A minibinder against a Desulfuromonas ribonuclease P protein

A phenylalanine on a helix, surrounded by arginines, stood out in the site on the ribonuclease P protein component from an unclassified Desulfuromonas. The surface was strongly basic, with a few nonpolar side chains and a stretch of strand among the charges. The binder was a three-helix protein of 76 residues.

Target sequence: MSLFRSYRFPPVNRLRHRWEFMLVRENGIVFRTKYFIVYQASNDKKLKRLGITASRKIGNAVLRNHIKRLIRQFFRLNFDKLPASVDISIICKRGAASLTYAQVSSELSFLVKGNENK

Starting binder: MSEEEEELYDLGLEILKELGLLDEEGKVTYKSPEEIDRIEEEFIKRMRERAPVEISEEDLIDLFLNIVEDAFFADE

All structures and effects were computed rather than measured, each effect by comparing predicted interfaces. Each mutant was built on and compared with the baseline, the best design up to that point.

In our computational screen, Glu58Asp/Ile61Leu was predicted to weaken binding. Both positions, on the binder's third helix, had only grazed the target. Asp58 now formed a salt bridge with target Arg8, and Leu61 rested against target Tyr7. These apparent gains did not explain the loss, and the pair was dropped.

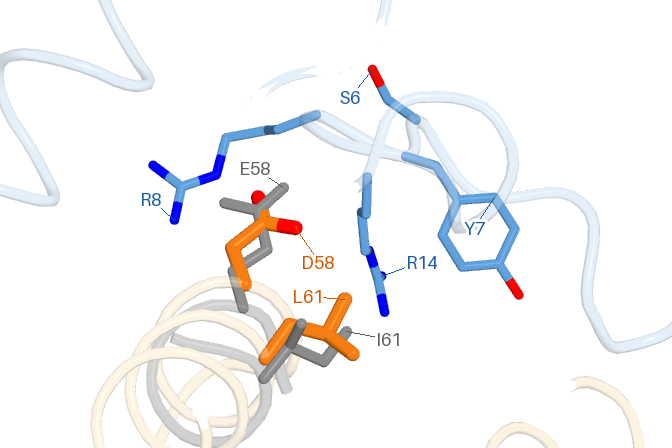
Glu58Asp/Ile61Leu near target Tyr7, Arg8 and Arg14, with old side chains in gray, new ones in orange and target residues in blue. Throughout, dashed lines are the polar contacts of just the one model drawn; some don't hold up in repeat predictions, and the text doesn't count them.

Introduced into the binder, Phe72Leu/Phe73Glu gave a much lower predicted affinity. Near the end of the third helix, Phe72 had lain against target Arg16, His17, Arg18 and Phe21, and Phe73 against target Arg18, Phe21, Met22, Arg25 and Thr53. Leu72 kept only the Phe21 contact and a backbone hydrogen bond to Arg18, while Glu73 met target Thr53 and Ser55. Binder Pro33 and Ile36 also lost target His17. The flat rings probably covered this patch better than their replacements could, and both were retained.

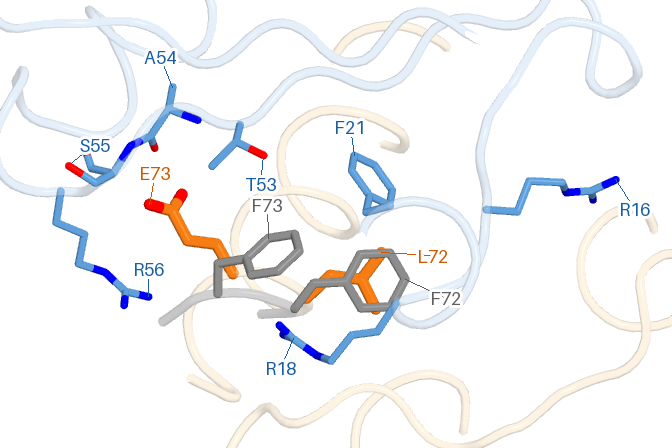
Phe72Leu/Phe73Glu near target Arg16, Arg18, Phe21 and Thr53.

Carrying Ile36Leu/Glu58Tyr, the binder was predicted to bind better than the baseline. Leu36, on the second helix, touched target Arg16 and His17 just as isoleucine had. Tyr58 settled against target Tyr7 and Arg8, which glutamate had hardly reached. The ring's added surface was a plausible cause, though the mutations were not separated. This mutant became the baseline.

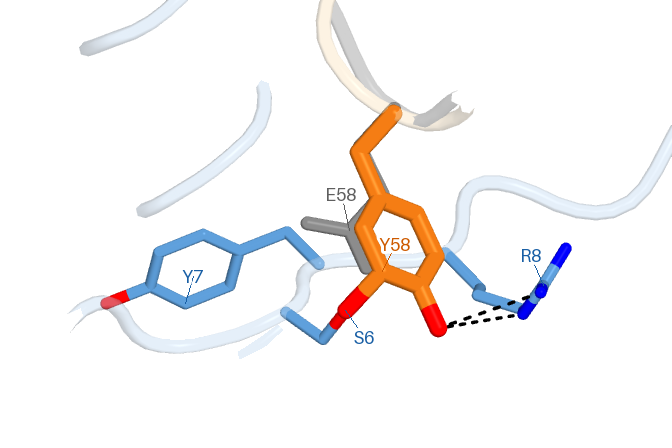
Glu58Tyr beside target Ser6, Tyr7 and Arg8.

The screen predicted that Leu65Met/Glu69Phe would weaken binding sharply, and the mutant was discarded. In the middle of the third helix, Leu65 had nestled against target Phe9, Arg14 and Arg72. Glu69 had touched target Phe21 and Ile52 and formed salt bridges with target Lys68 and Arg72. The mutant could not be placed reliably, so its contacts were unknown, but phenylalanine could not have replaced that charge pairing.

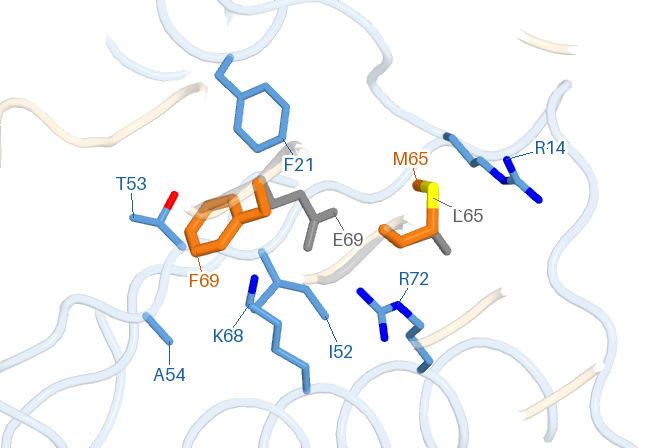
Leu65Met/Glu69Phe laid onto the baseline pose, near target Arg14, Phe21, Ile52, Lys68 and Arg72.

Once introduced, Tyr9Asn/Asn66Asp improved the predicted affinity. On the first helix, Asn9 exchanged tyrosine's contact with target Ala61 for a hydrogen bond to target Asn65. On the third, Asn66 had hydrogen-bonded to target Asn65 and Arg72, whereas Asp66 formed salt bridges with target Arg69 and Arg72. An acid between these arginines may have outweighed the loss of the bridges from binder Glu69 to target Lys68 and binder Glu76 to target Arg25. Both mutations entered the baseline, their separate shares unknown.

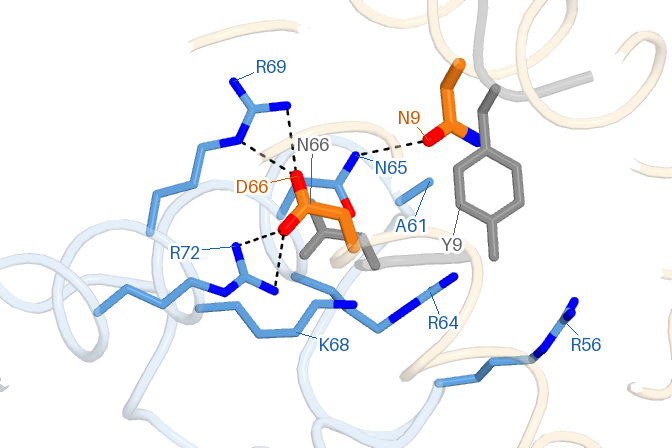
Tyr9Asn/Asn66Asp near target Ala61, Asn65, Arg69 and Arg72.

With Glu5Met/Phe73Leu, the binder was expected to bind far worse than the baseline. Met5, on the first helix, touched target Val62 as glutamate had. Leu73 reached only target Thr53 and Ser55, giving up Arg18, Phe21, Met22 and Arg25. Position 73 was thus the likelier cause, suggesting that being nonpolar was not enough there. Neither mutation was kept.

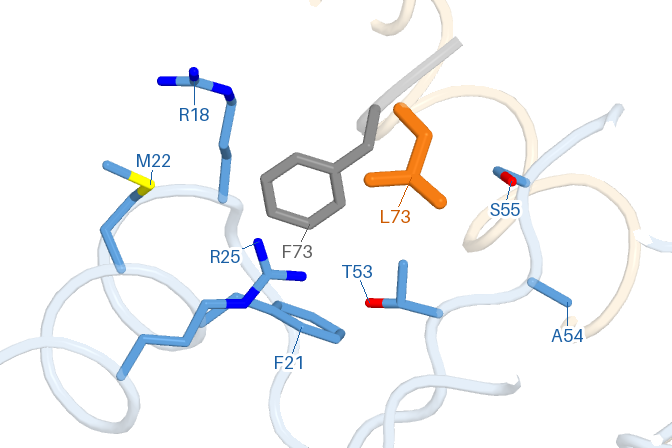
Phe73Leu near target Arg18, Phe21, Met22, Arg25 and Thr53.

In the screen, Asp66Asn/Phe73Tyr was predicted to weaken binding greatly and was rejected. Asn66 returned from salt bridges to hydrogen bonds, although binder Asp62 and Glu69 gained bridges to target Arg69 and Lys68, respectively. Tyr73 retained only target Thr53 from the phenylalanine's contacts. Its hydroxyl may have fitted poorly in that patch, but the lost charge at 66 could also have contributed.

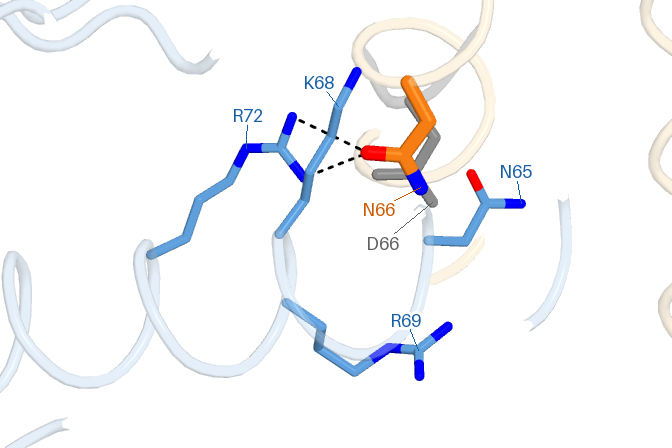
Asp66Asn among target Asn65, Lys68, Arg69 and Arg72.

Placed in the binder, Asp70Asn/Phe72Ile lowered the predicted affinity. Asp70, on the third helix, had formed salt bridges with target Arg64 and Lys68, while neutral Asn70 hydrogen-bonded to target Asn65 and Lys68. Ile72 held on to target Arg18 and Phe21 but not Arg16 or His17, and binder Glu69 lost target Phe21. Either the missing charge or the smaller side chain could have been responsible. The baseline stood.

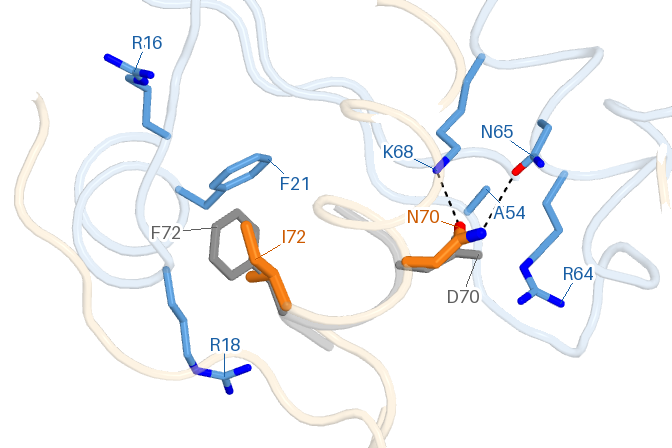
Asp70Asn/Phe72Ile near target Arg16, Arg18, Phe21, Arg64 and Lys68.

Bearing Leu63Ser/Glu69Asp, the binder was predicted to bind much more weakly than the baseline, which was kept. No trustworthy binding mode emerged. Leu63, on the third helix, had only brushed target Asn65 and Arg69, whereas Glu69 had linked the backbone of target Ile52 with target Arg72. Aspartate was perhaps too short to do both, though serine at 63 might also have destabilized the binder.

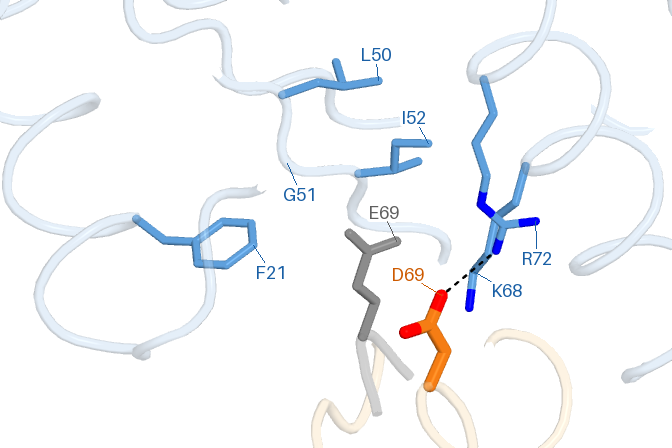
Glu69Asp near target Phe21, Ile52, Lys68 and Arg72.

Our screen predicted a large loss of binding for Leu36Thr/Asp66Tyr. The smaller Thr36 kept target Arg16 but lost His17. Tyr66 lay along target Ala61, Arg64, Asn65 and Lys68 and hydrogen-bonded to Arg64, abandoning the bridges to Arg69 and Arg72. Binder Asn9 and Glu69 lost their hydrogen bonds to target Asn65 and Ile52. New salt bridges from binder Glu69 and Asp70 apparently did not compensate, and the pair was dropped.

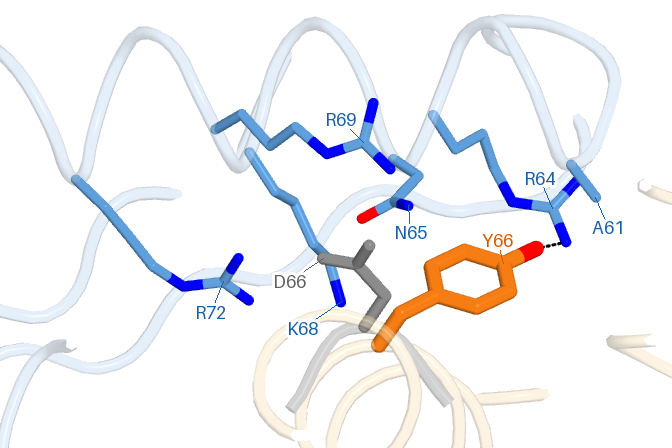
Asp66Tyr near target Ala61, Arg64, Lys68, Arg69 and Arg72.

Introducing Leu65Glu/Phe72Glu left the predicted affinity severely compromised. The complex could not be modelled with confidence, and the mutant was discarded. Acids might seem suited to so basic a target, but these replaced nonpolar side chains that had covered target Phe9 and Phe21 and neighboring arginines. Charge was probably a poor substitute for that packing.

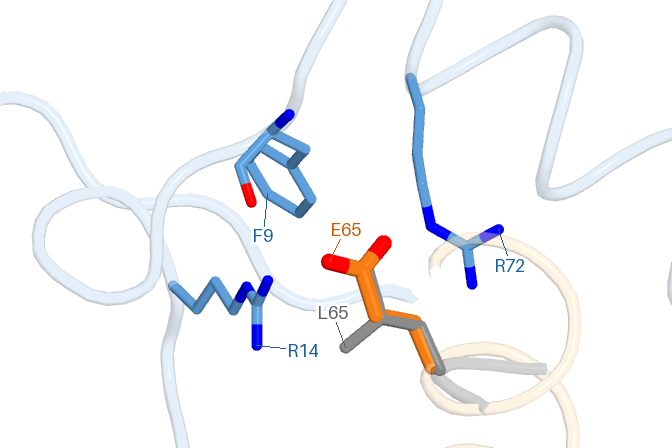
Leu65Glu laid onto the baseline pose, beside target Phe9, Arg14 and Arg72.

Carrying Glu5Tyr/Asp70Tyr, the binder was predicted to bind about as well as the baseline. Tyr5 spread from target Val62 to Ala61 and Asn65, hydrogen-bonding to the latter as binder Asn9 let go of it. Tyr70 traded its predecessor's salt bridges for contact with target Ser55, Arg56 and Arg64. Binder Asp66 lost its bridge to target Arg69, while binder Glu57 and Asp59 gained bridges. Gains and losses may have cancelled, and the baseline was unchanged.

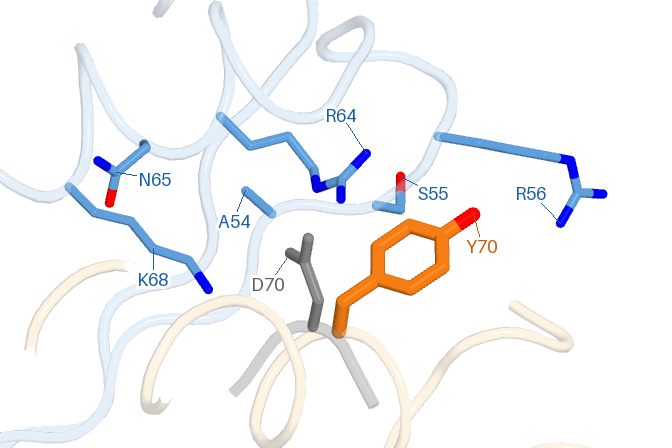
Asp70Tyr near target Ser55, Arg56, Arg64 and Lys68.

In our screen, Asp66Lys/Phe73Leu was predicted to weaken binding drastically and was rejected. The mutant had no dependable placement on the target. Lysine would have brought positive charge toward target Lys68, Arg69 and Arg72, and leucine again removed the ring beside target Phe21 and Met22. Both changes plausibly hurt.

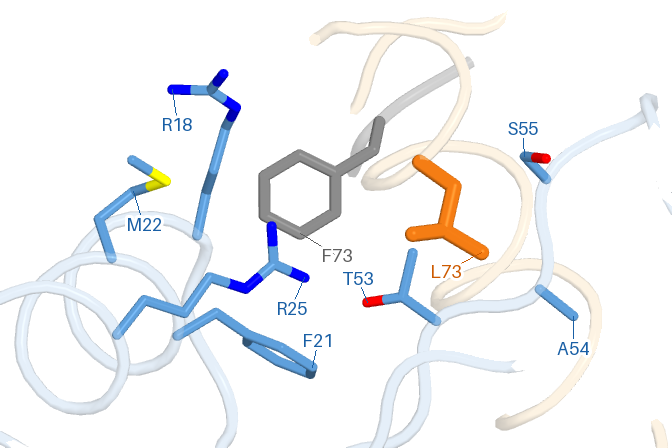
Phe73Leu laid onto the baseline pose, near target Phe21, Met22, Arg25 and Thr53.

Introduced together, Tyr58Glu/Phe72Glu gave a far lower predicted affinity and were not kept. The binder shifted on the target, and Glu58 scarcely met target Arg8, against which tyrosine had rested. Glu72 hydrogen-bonded to the backbone of target Arg18 but lost Arg16, His17 and Phe21. As with leucine and isoleucine, the replacement at 72 covered less of the target than the ring, which probably contributed.

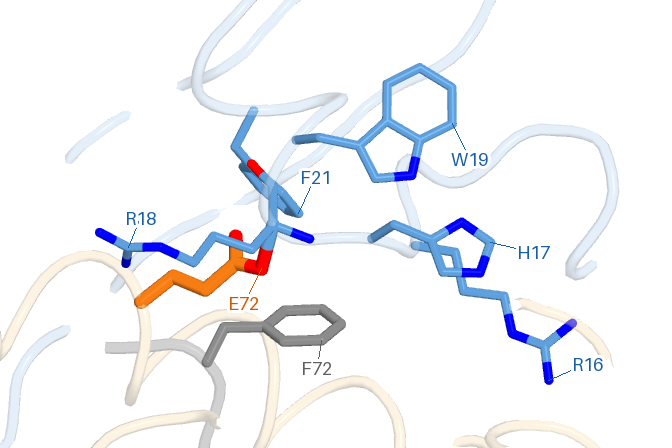
Phe72Glu beside target Arg16, His17, Arg18 and Phe21.

With Leu36Arg/Leu65Lys, the binder was expected to bind far worse than the baseline, and its position on the target was unresolved. Leu36 had faced target Arg16 and His17, and Leu65 had sat among target Phe9, Arg14 and Arg72. Lost nonpolar contact and repulsion between like charges were both likely, and the leucines stayed.

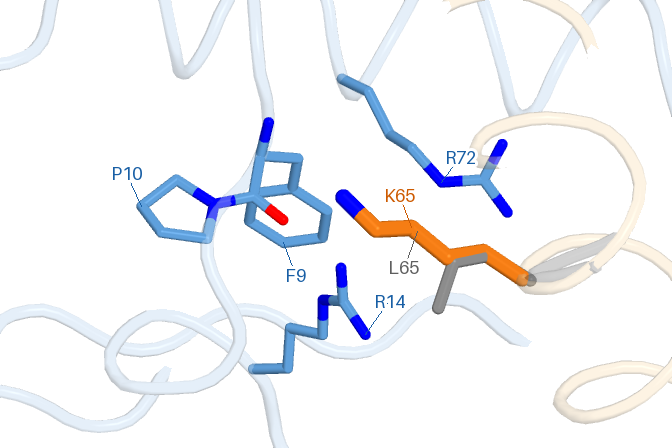
Leu65Lys laid onto the baseline pose, beside target Phe9, Arg14 and Arg72.

The screen predicted much weaker binding for Glu40Asp/Glu76Ile. On the second helix, Asp40 kept the salt bridge to target Arg14 and added one to Arg16. At the binder's C-terminus, Glu76 had paired with target Arg18, whereas Ile76 merely skimmed target Ser55. That lost pairing was the visible cost, though the contacts hardly explained so large a drop. The pair was discarded.

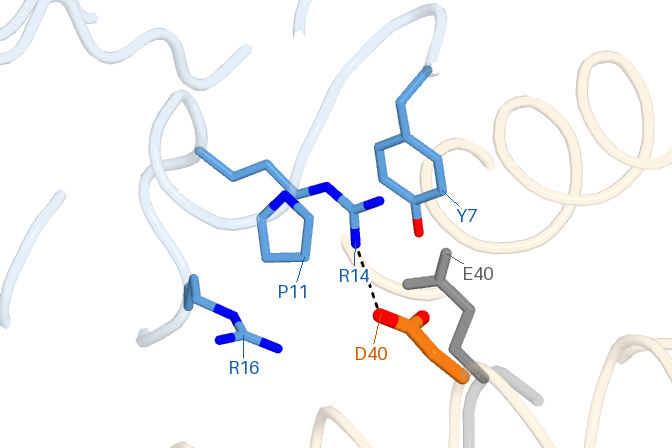
Glu40Asp near target Arg14 and Arg16.

Put into the binder, Tyr58Glu/Asp66Asn reduced the predicted affinity and was not adopted. Both mutations restored starting residues. Glu58 touched target Arg8 and formed a salt bridge with it, while Asn66 replaced the bridges to target Arg69 and Arg72 with hydrogen bonds to Asn65 and Arg72. Binder Asn9 lost target Asn65, and binder Glu69 regained target Lys68. The result suggested that Tyr58, Asp66 or both had contributed to the earlier gains.

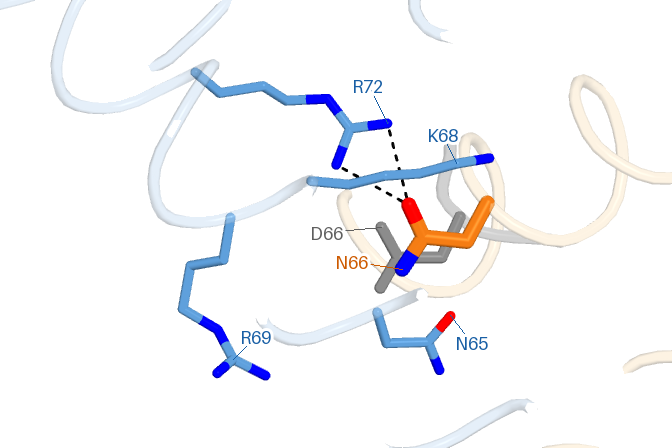
Asp66Asn among target Asn65, Lys68, Arg69 and Arg72.

The best design overall carried Tyr9Asn/Ile36Leu/Glu58Tyr/Asn66Asp. It had a confidently modelled interface and was predicted to bind far better than the starting binder.

Final binder: MSEEEEELNDLGLEILKELGLLDEEGKVTYKSPEELDRIEEEFIKRMRERAPVEISEYDLIDLFLDIVEDAFFADE

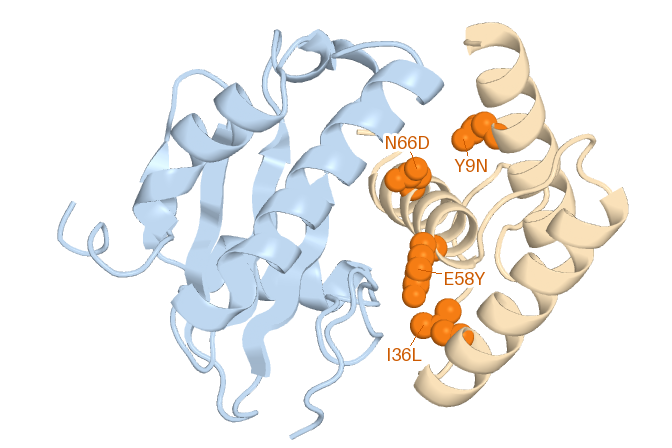
The final complex, with the target in pale blue, the binder in pale orange and side chains that differ from the start as orange spheres.

The predictions favored an interface carried by the binder's third helix, though paired mutations left each position's role an inference. They favored phenylalanines at binder positions 72 and 73 around target Phe21, leucine at 65 against target Phe9, glutamate at 69 reaching target Ile52 and Arg72, and aspartate at 66 between target Arg69 and Arg72. Support came from binder Tyr58 against target Arg8, Leu36 against target Arg16 and His17, Asn9 bonded to target Asn65, and Glu40 and Glu76 paired with target Arg14 and Arg18. Binder positions 5 and 70 tolerated tyrosines when changed together.

The predictions disfavored replacing either phenylalanine, even with tyrosine at 73, shortening or neutralizing the acid at 69, removing the acid at 66, and adding positive charge opposite the target's arginines. They favored acids where these could pair with basic residues without displacing the binder's nonpolar contacts.